Target, a UrcA family protein from Novosphingobium sp.: PEGLEPVKMVVGIKDLDLATAAGVSKLEKRITNVIARFCGPPPRAAKWQINDSKACSEYAWASARPQMESAVSRGGNN

Starting design, an 86-residue minibinder: SEEKLRERIEYDQAKYERIKAAAEAAEASEGEPLRVPYKPPSEEEYSDIYQRILAENPGLSDDDALDAALAEVMKNRIKELQAELQ

Backbone model:
Amino acid sequence: PEGLEPVKMVVGIKDLDLATAAGVSKLEKRITNVIARFCGPPPRAAKWQINDSKACSEYAWASARPQMESAVSRGGNN
Amino acid sequence: SEEKLRERIEYDQAKYERIKAAAEAAEASEGEPLRVPYKPPSEEEYSDIYQRILAENPGLSDDDALDAALAEVMKNRIKELQAELQ
Repeated sequence: PEGLEPVKMVVGIKDLDLATAAGVSKLEKRITNVIARFCGPPPRAAKWQINDSKACSEYAWASARPQMESAVSRGGNN
Repeated sequence: SEEKLRERIEYDQAKYERIKAAAEAAEASEGEPLRVPYKPPSEEEYSDIYQRILAENPGLSDDDALDAALAEVMKNRIKELQAELQ
């Protein structure tokens, strides 16, 4: 048992046209920006802080990518 | 060392609190958003793996052992996530 409940970084998608390549690209950019905002290292980060950021980002993307793919599948009419 | 481990845990706890505050502020405003989870390593998780890595690699610095321990924690979490998605 882990103890803490996960918290969730929120990425809005409702305004994006996920049937288009442009809409999908914008979604990917939004996810990238949110992950960088919360997982990214501080200015002048120590090596271990950079490694911490890498680990944070890797898990975040592992969670986000299937959600993005699912949303794109649901939004695409082609 | 326990001091370095505590520093790492406190750093990730601060990250958790930042994300928690932002999530609470955003909660009411987005219809069906993507939700990207974050959970800091638990002390037990981190410490257990860190101690094992030190035992297996007696010449490894504390910083390198802690870095390796975090990587293993997150790799384990990714495996659990992928198993849940099947």

The site combines a target strand, Val7 to Val11, with neighbouring helices. The binder's strand pairs with it through the backbones of Leu34, Val36 and Tyr38. Binder helix 1 lies across target Trp48, Asp52, Phe38 and Val7, while helix 3 follows the target from Trp48 to Pro66. All structures here are predicted, and all outcomes are computed from them rather than measured. Each candidate is made from the best design so far, the incumbent, and compared with it.

## Candidate 1

With p.Ala23Pro in helix 1, p.Val36Ile in the strand and p.Pro40Leu in the following loop, the design scores level with the incumbent and is not kept. Binder Ile36 preserves the pairing with target Met9, exchanging contact with Ala60 for Ile31 and Ser63. Binder Leu40 gives up target Leu4, and Pro23 finds no steady partner. The changes may each be harmless, or their effects may cancel.

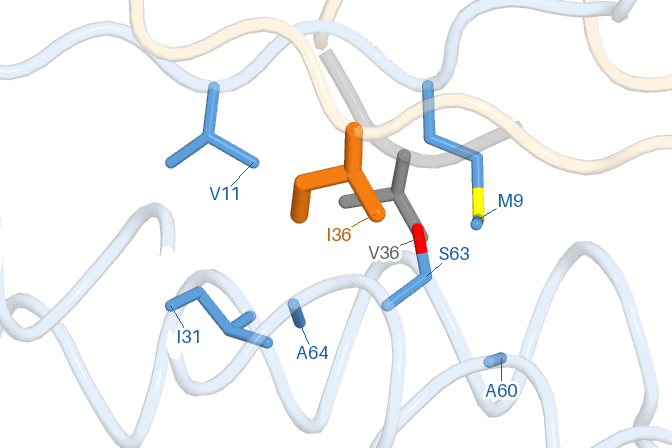
The p.Val36Ile change, old side chain gray and new orange, with target Met9, Ile31, Ser63 and Ala64 in blue. Here and below, any dashes link polar atoms that lie close in one sampled model; the description keeps to bonds found in a majority of the models.

## Candidate 2

The strand change p.Pro37Asp is expected to give a weaker binder and is dropped. Proline rests against target Lys8, Tyr59 and Ser63. Aspartate instead touches target Pro6 and makes a backbone hydrogen bond to Ser63. A carboxylate is costly to strip of water, so it probably suits this spot less well than a nonpolar ring.

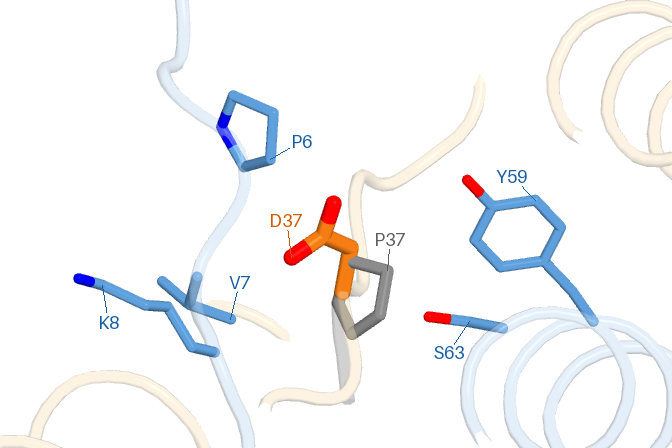
The p.Pro37Asp change among target Pro6, Lys8, Tyr59 and Ser63.

## Candidate 3

Combining p.Pro37Glu, p.Tyr38Gln and p.Leu85Glu gives a design that scores below the incumbent. Binder Glu37 still meets target Lys8 and Tyr59, Gln38 adds a hydrogen bond to the backbone of target Cys56, and Glu85 in helix 3 stays on target Pro66. Since the contacts largely survive, the cost may lie in making them with polar groups, though no single change can be blamed.

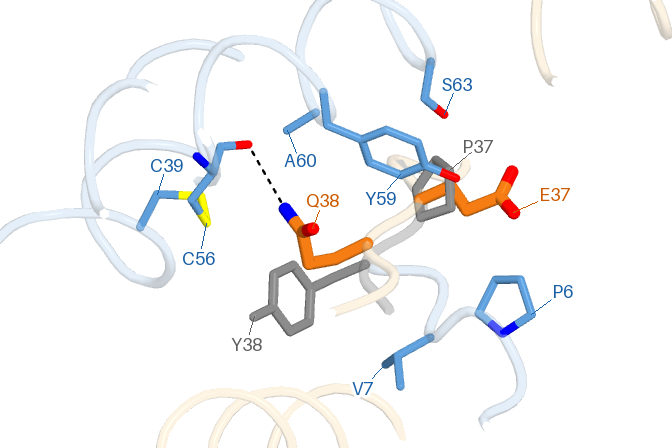
The p.Pro37Glu and p.Tyr38Gln changes near target Pro6, Cys56, Tyr59 and Ser63.

## Candidate 4

This candidate carries p.Arg8Glu, p.Tyr38Phe and p.Ile78Lys, and it scores far below the incumbent. Binder Glu8 remains on target Trp48, and binder Phe38, lacking the hydroxyl, keeps target Val7 and Cys56. In helix 3, Lys78 retains target Tyr59 and Ala62 but leaves Glu58. These small shifts do not explain so large a drop. The charge reversal, the missing hydroxyl and the new charge at a packing position could each contribute.

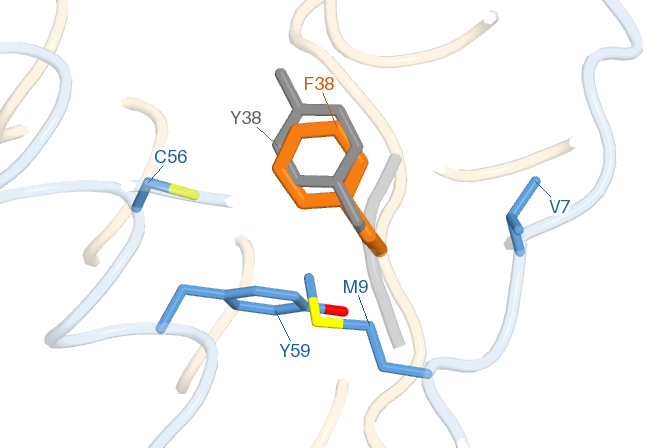
The p.Tyr38Phe change beside target Val7, Met9, Cys56 and Tyr59.

## Candidate 5

In helix 3, p.Met74Tyr leaves predicted binding about the same, so methionine stays. Methionine touches target Ala55, while the broader ring also reaches Cys56 and Tyr59. Covering more of the target does not automatically improve a design.

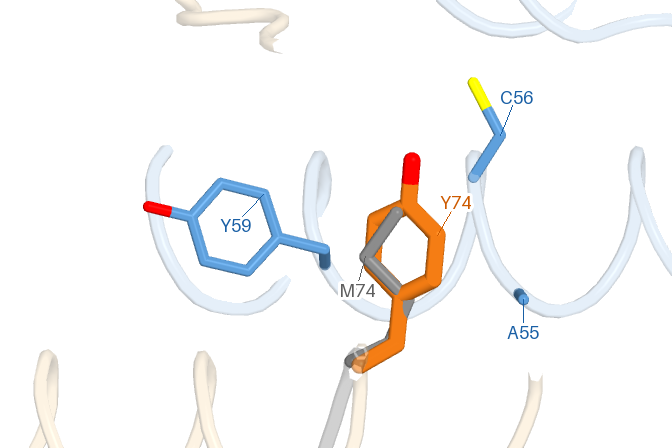
The p.Met74Tyr change against target Ala55, Cys56 and Tyr59.

## Candidate 6

A much weaker binder is expected from p.Tyr11Ile in helix 1. Tyrosine spreads over target Trp48, Gln49 and Asp52, whereas isoleucine reaches only Trp48. Binder Glu7 and Asp67 also lose touch with that tryptophan. The long, flat aromatic side chain seems to hold this end of the interface together in a way a short, branched one cannot.

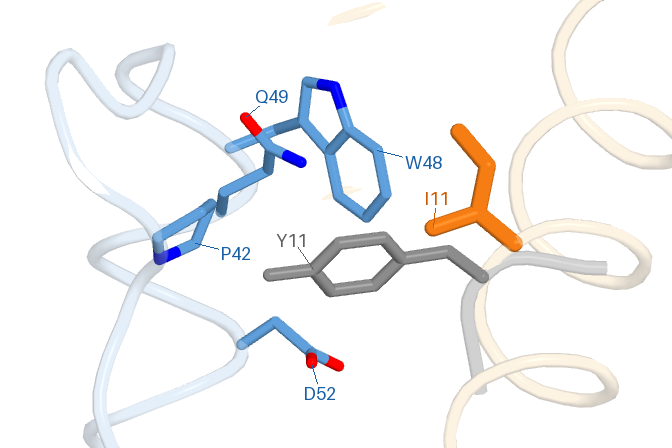
The p.Tyr11Ile change with target Pro42, Trp48, Gln49 and Asp52.

## Candidate 7

The change p.Met74Ala scores on a par with the incumbent and is not adopted. Even a methyl group reaches target Ala55, as methionine does. Alanine, methionine and tyrosine all fare alike, which suggests that size matters little at binder position 74.

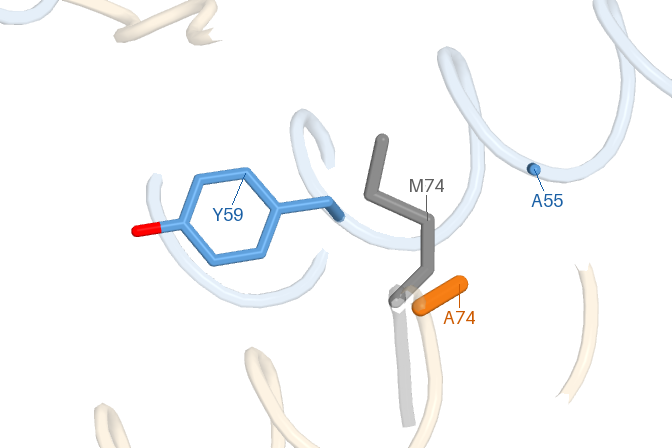
The p.Met74Ala change near target Ala55 and Tyr59.

## Candidate 8

After p.Pro40Gly, the design scores below the incumbent. The loop proline leans on target Leu4, while glycine holds no lasting contact, and binder Leu34 loses target Ile31 and Met68. Candidate 1 also gives up the proline's contact without a net penalty, so the likelier cause is glycine's flexibility, which could loosen the adjoining strand.

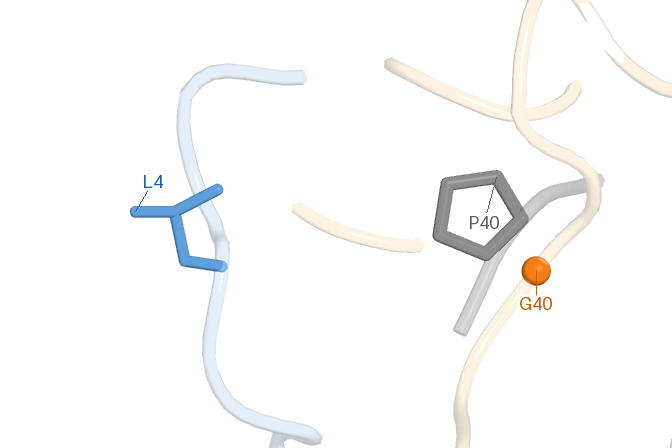
The p.Pro40Gly change next to target Leu4.

## Candidate 9

In the loop before the strand, p.Glu30Phe makes no clear difference to predicted binding and is set aside. The ring keeps glutamate's contact with target Val10 and adds Gly12, while binder Leu34 shifts from target Ile13 to Val11. This spot may be too open to reward extra hydrophobic surface.

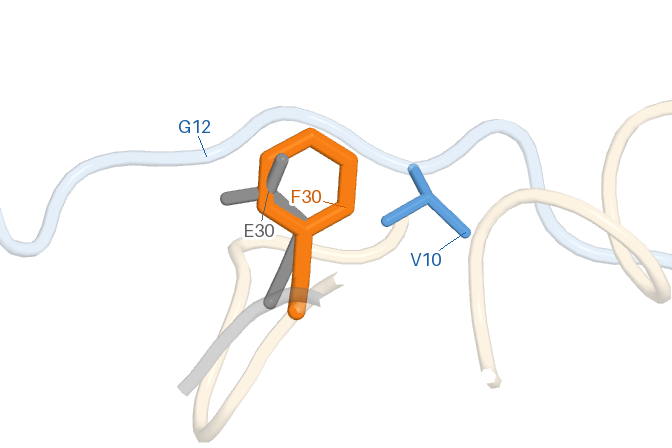
The p.Glu30Phe change alongside target Val10 and Gly12.

## Candidate 10

Just past the strand, p.Lys39Ser scores about even with the incumbent, which stands. Both side chains lie against target Pro6. Lysine's length and positive charge apparently contribute little here.

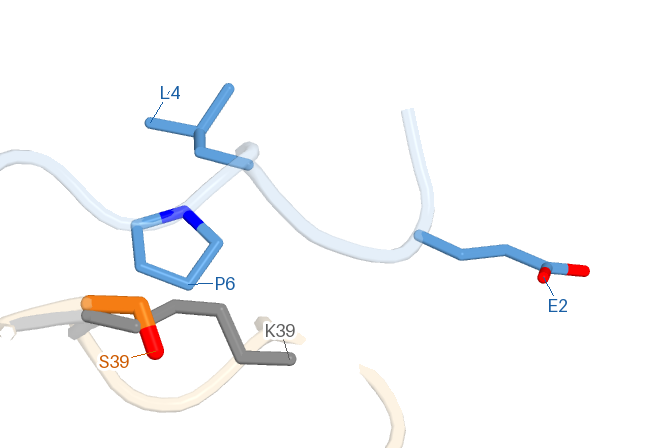
The p.Lys39Ser change with target Glu2, Leu4 and Pro6.

## Candidate 11

With p.Leu70His in helix 3, the design is expected to be a stronger binder and becomes the incumbent. Leucine sits against target Asp52 and Ala55. Histidine lets go of Ala55 but hydrogen-bonds to Asp52, and binder Tyr38 and Met74 gain contact with target Tyr59. The benefit plausibly comes from giving a covered carboxylate a polar partner, which leucine cannot supply.

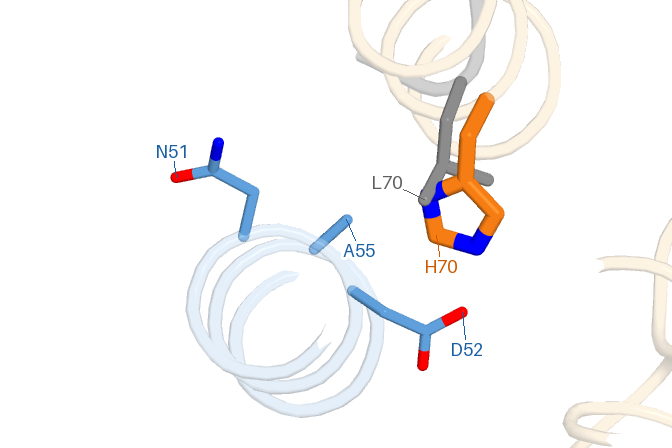
The p.Leu70His change facing target Asn51, Asp52 and Ala55.

## Candidate 12

At the end of helix 3, p.Leu85Gln scores below the new His70 incumbent. Leucine nestles against target Pro66, while glutamine only grazes Ala62, Ser63 and Pro66. The proline ring probably prefers a hydrophobic neighbour, a reading consistent with the glutamate in candidate 3.

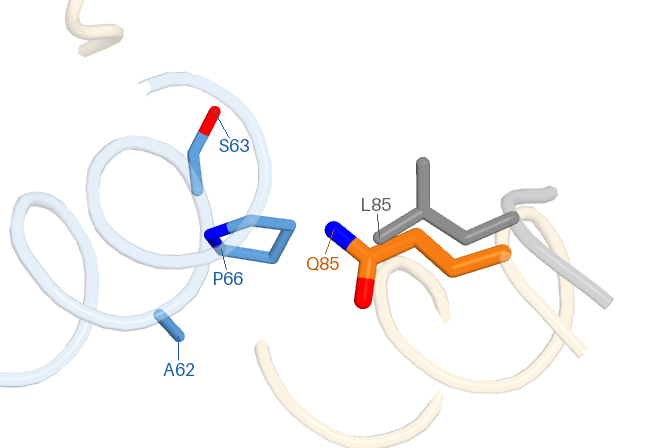
The p.Leu85Gln change near target Ala62, Ser63 and Pro66.

## Candidate 13

Together, p.Glu7Trp, p.Pro33Trp and p.Pro40Ile are expected to make a far weaker binder. Binder Trp7 and Ile40 keep target Trp48 and Leu4 respectively, and Trp33 extends from target Val10 to Val11 and Gly12. Binder Leu34 loses target Ile31, and Pro37 loses target Lys8. Removing the prolines on both sides of the strand may disturb its shape, but the contacts single out no cause.

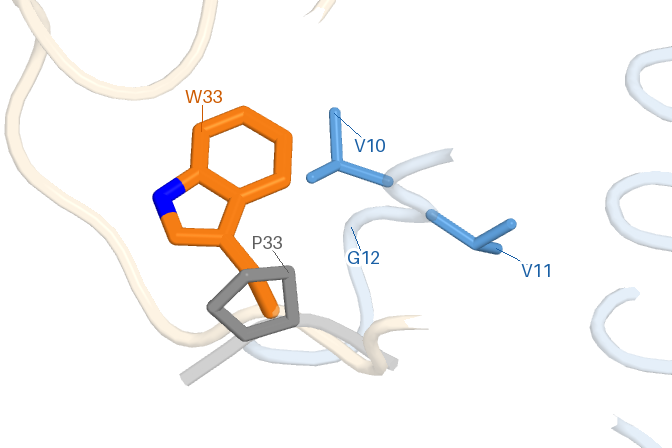
The p.Pro33Trp change along target Val10, Val11 and Gly12.

## Candidate 14

The set p.Asp12Arg, p.Glu32Leu and p.Val36Met scores below the incumbent. Binder Arg12 turns a like-charge approach to target Asp52 into a salt bridge, and loop residue Leu32 settles against target Ile13 and Ala71. However, the strand pairing slips: binder Met36 pairs with target Val7 instead of Met9, Leu34 with target Met9, and Leu32 with target Val11. This shift in register may outweigh the local gains, whichever change drives it.

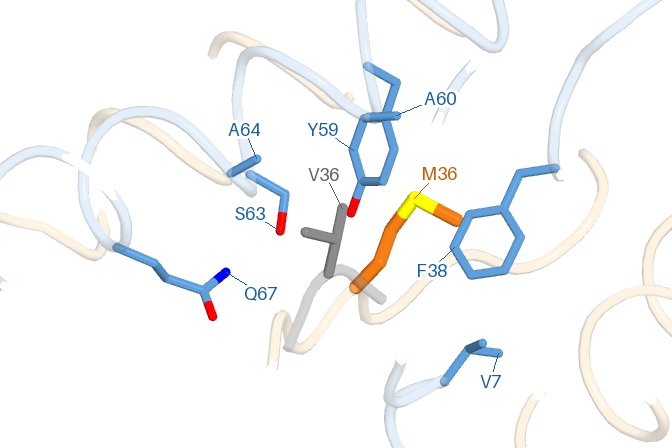
The p.Val36Met change among target Val7, Phe38, Ala60 and Ala64.

## Candidate 15

The strand change p.Tyr38Trp yields a design expected to be a weaker binder, and it is not kept. Tryptophan preserves the backbone pairing with target Val7 and the contact with Cys56, gaining Met9 but losing Tyr59. With these neighbours, the larger ring may not seat as comfortably as tyrosine.

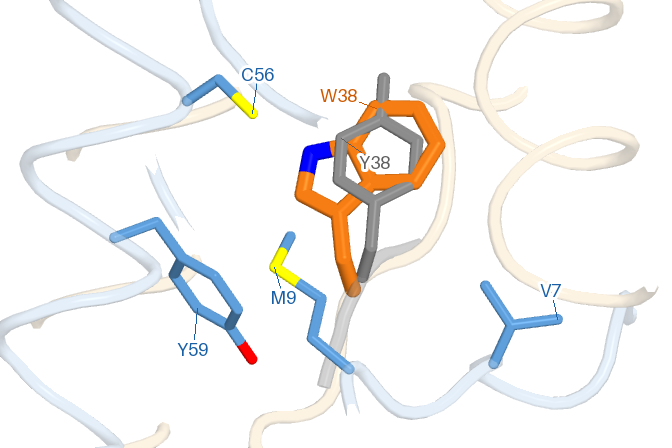
The p.Tyr38Trp change amid target Val7, Met9, Cys56 and Tyr59.

## Candidate 16

In helix 1, p.Ile19Leu scores far below the incumbent. Both isomers touch target Val7, Met9 and Phe38, so their partners alone do not explain the result. Nearby, binder Ala22 loses target Phe38, and binder Tyr38 loses target Tyr59. Moving the side chain's branch point probably spoils a close fit in this hydrophobic patch.

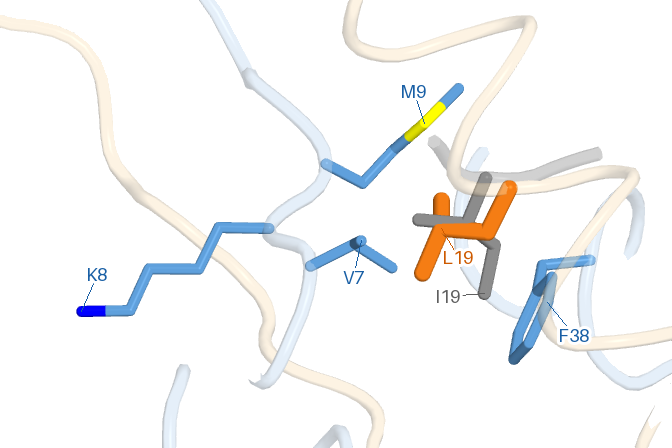
The p.Ile19Leu change against target Val7, Met9 and Phe38.

## Candidate 17

Predicted binding holds steady with p.Glu32Asp, p.Leu34Val and p.Pro37Leu, so the incumbent remains. Binder Asp32 forms a salt bridge with target Arg74, where glutamate only brushes Ile13. Binder Val34 keeps its pairing with target Val11 and trades Ile13 for Ala64. Binder Leu37 retains target Lys8 and Ser63, swapping Tyr59 for Pro6. The strand may accept these changes because both of its new side chains remain nonpolar.

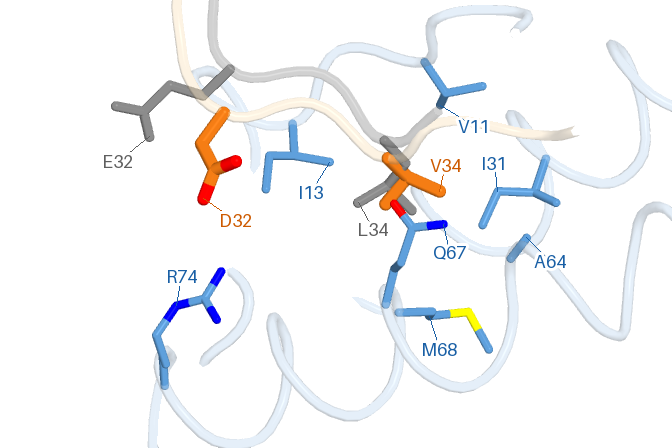
The p.Leu34Val and p.Glu32Asp changes with target Val11, Ile13, Ile31, Ala64 and Arg74.

## Candidate 18

Carrying p.Gln13Phe, p.Val36Ile and p.Tyr38Trp, this candidate scores above the incumbent and replaces it. In helix 1, Phe13 reaches target Leu4, where glutamine has no steady partner. Binder Ile36 exchanges target Ala60 for Ile31 and Ser63, while Trp38 keeps target Cys56 and Tyr59 and adds Met9 and Ala60. The strand pairing is intact.

Tryptophan alone scores below the incumbent in candidate 15, so its company matters. Ile36 may leave room for the ring near target Ala60, or Phe13 may supply the gain, but no variant separates these possibilities.

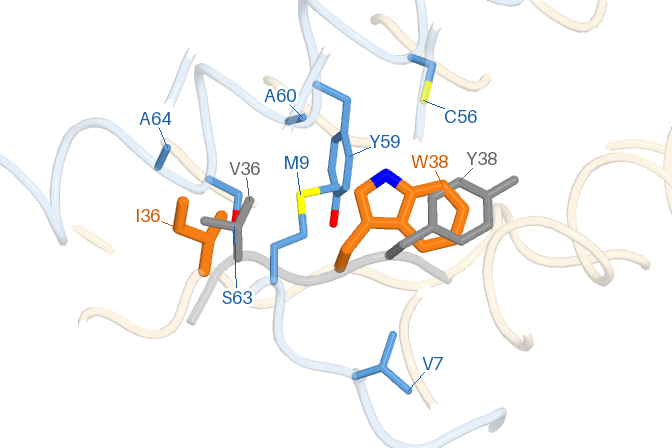
The p.Val36Ile and p.Tyr38Trp changes among target Met9, Cys56, Tyr59, Ala60 and Ala64.

## What the predictions favor

The best design overall is candidate 18, which is expected to be a stronger binder than the start and has a confidently predicted interface. It carries p.Gln13Phe, p.Val36Ile, p.Tyr38Trp and p.Leu70His.

Its sequence: SEEKLRERIEYDFAKYERIKAAAEAAEASEGEPLRIPWKPPSEEEYSDIYQRILAENPGLSDDDALDAAHAEVMKNRIKELQAELQ

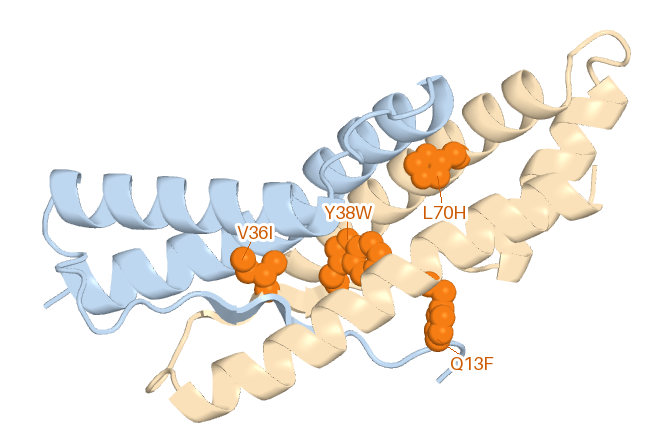
The whole final complex, target pale blue and binder pale orange, with side chains that differ from the start as orange spheres.

The predictions favor a binder strand held in register, with positions 34, 36 and 38 paired to target Val11, Met9 and Val7. They suggest branched hydrophobic side chains at 34 and 36, a nonpolar one at 37, and an aromatic ring at 38, where tryptophan is favored only alongside Phe13 and Ile36.

On the binder's helices, they favor tyrosine at 11 over target Trp48, Gln49 and Asp52, and isoleucine at 19 against target Val7, Met9 and Phe38. Position 70 benefits from histidine as a hydrogen-bond partner for target Asp52, and 85 from leucine against target Pro66. Binder positions 30, 39 and 74 tolerate the changes tried.

The predictions argue against an acid at binder position 37, glycine at 40, a polar residue at 85, and combinations that shift the strand's register. They are especially unfavorable to isoleucine at 11 and leucine at 19, where shape appears to count as well as hydrophobicity.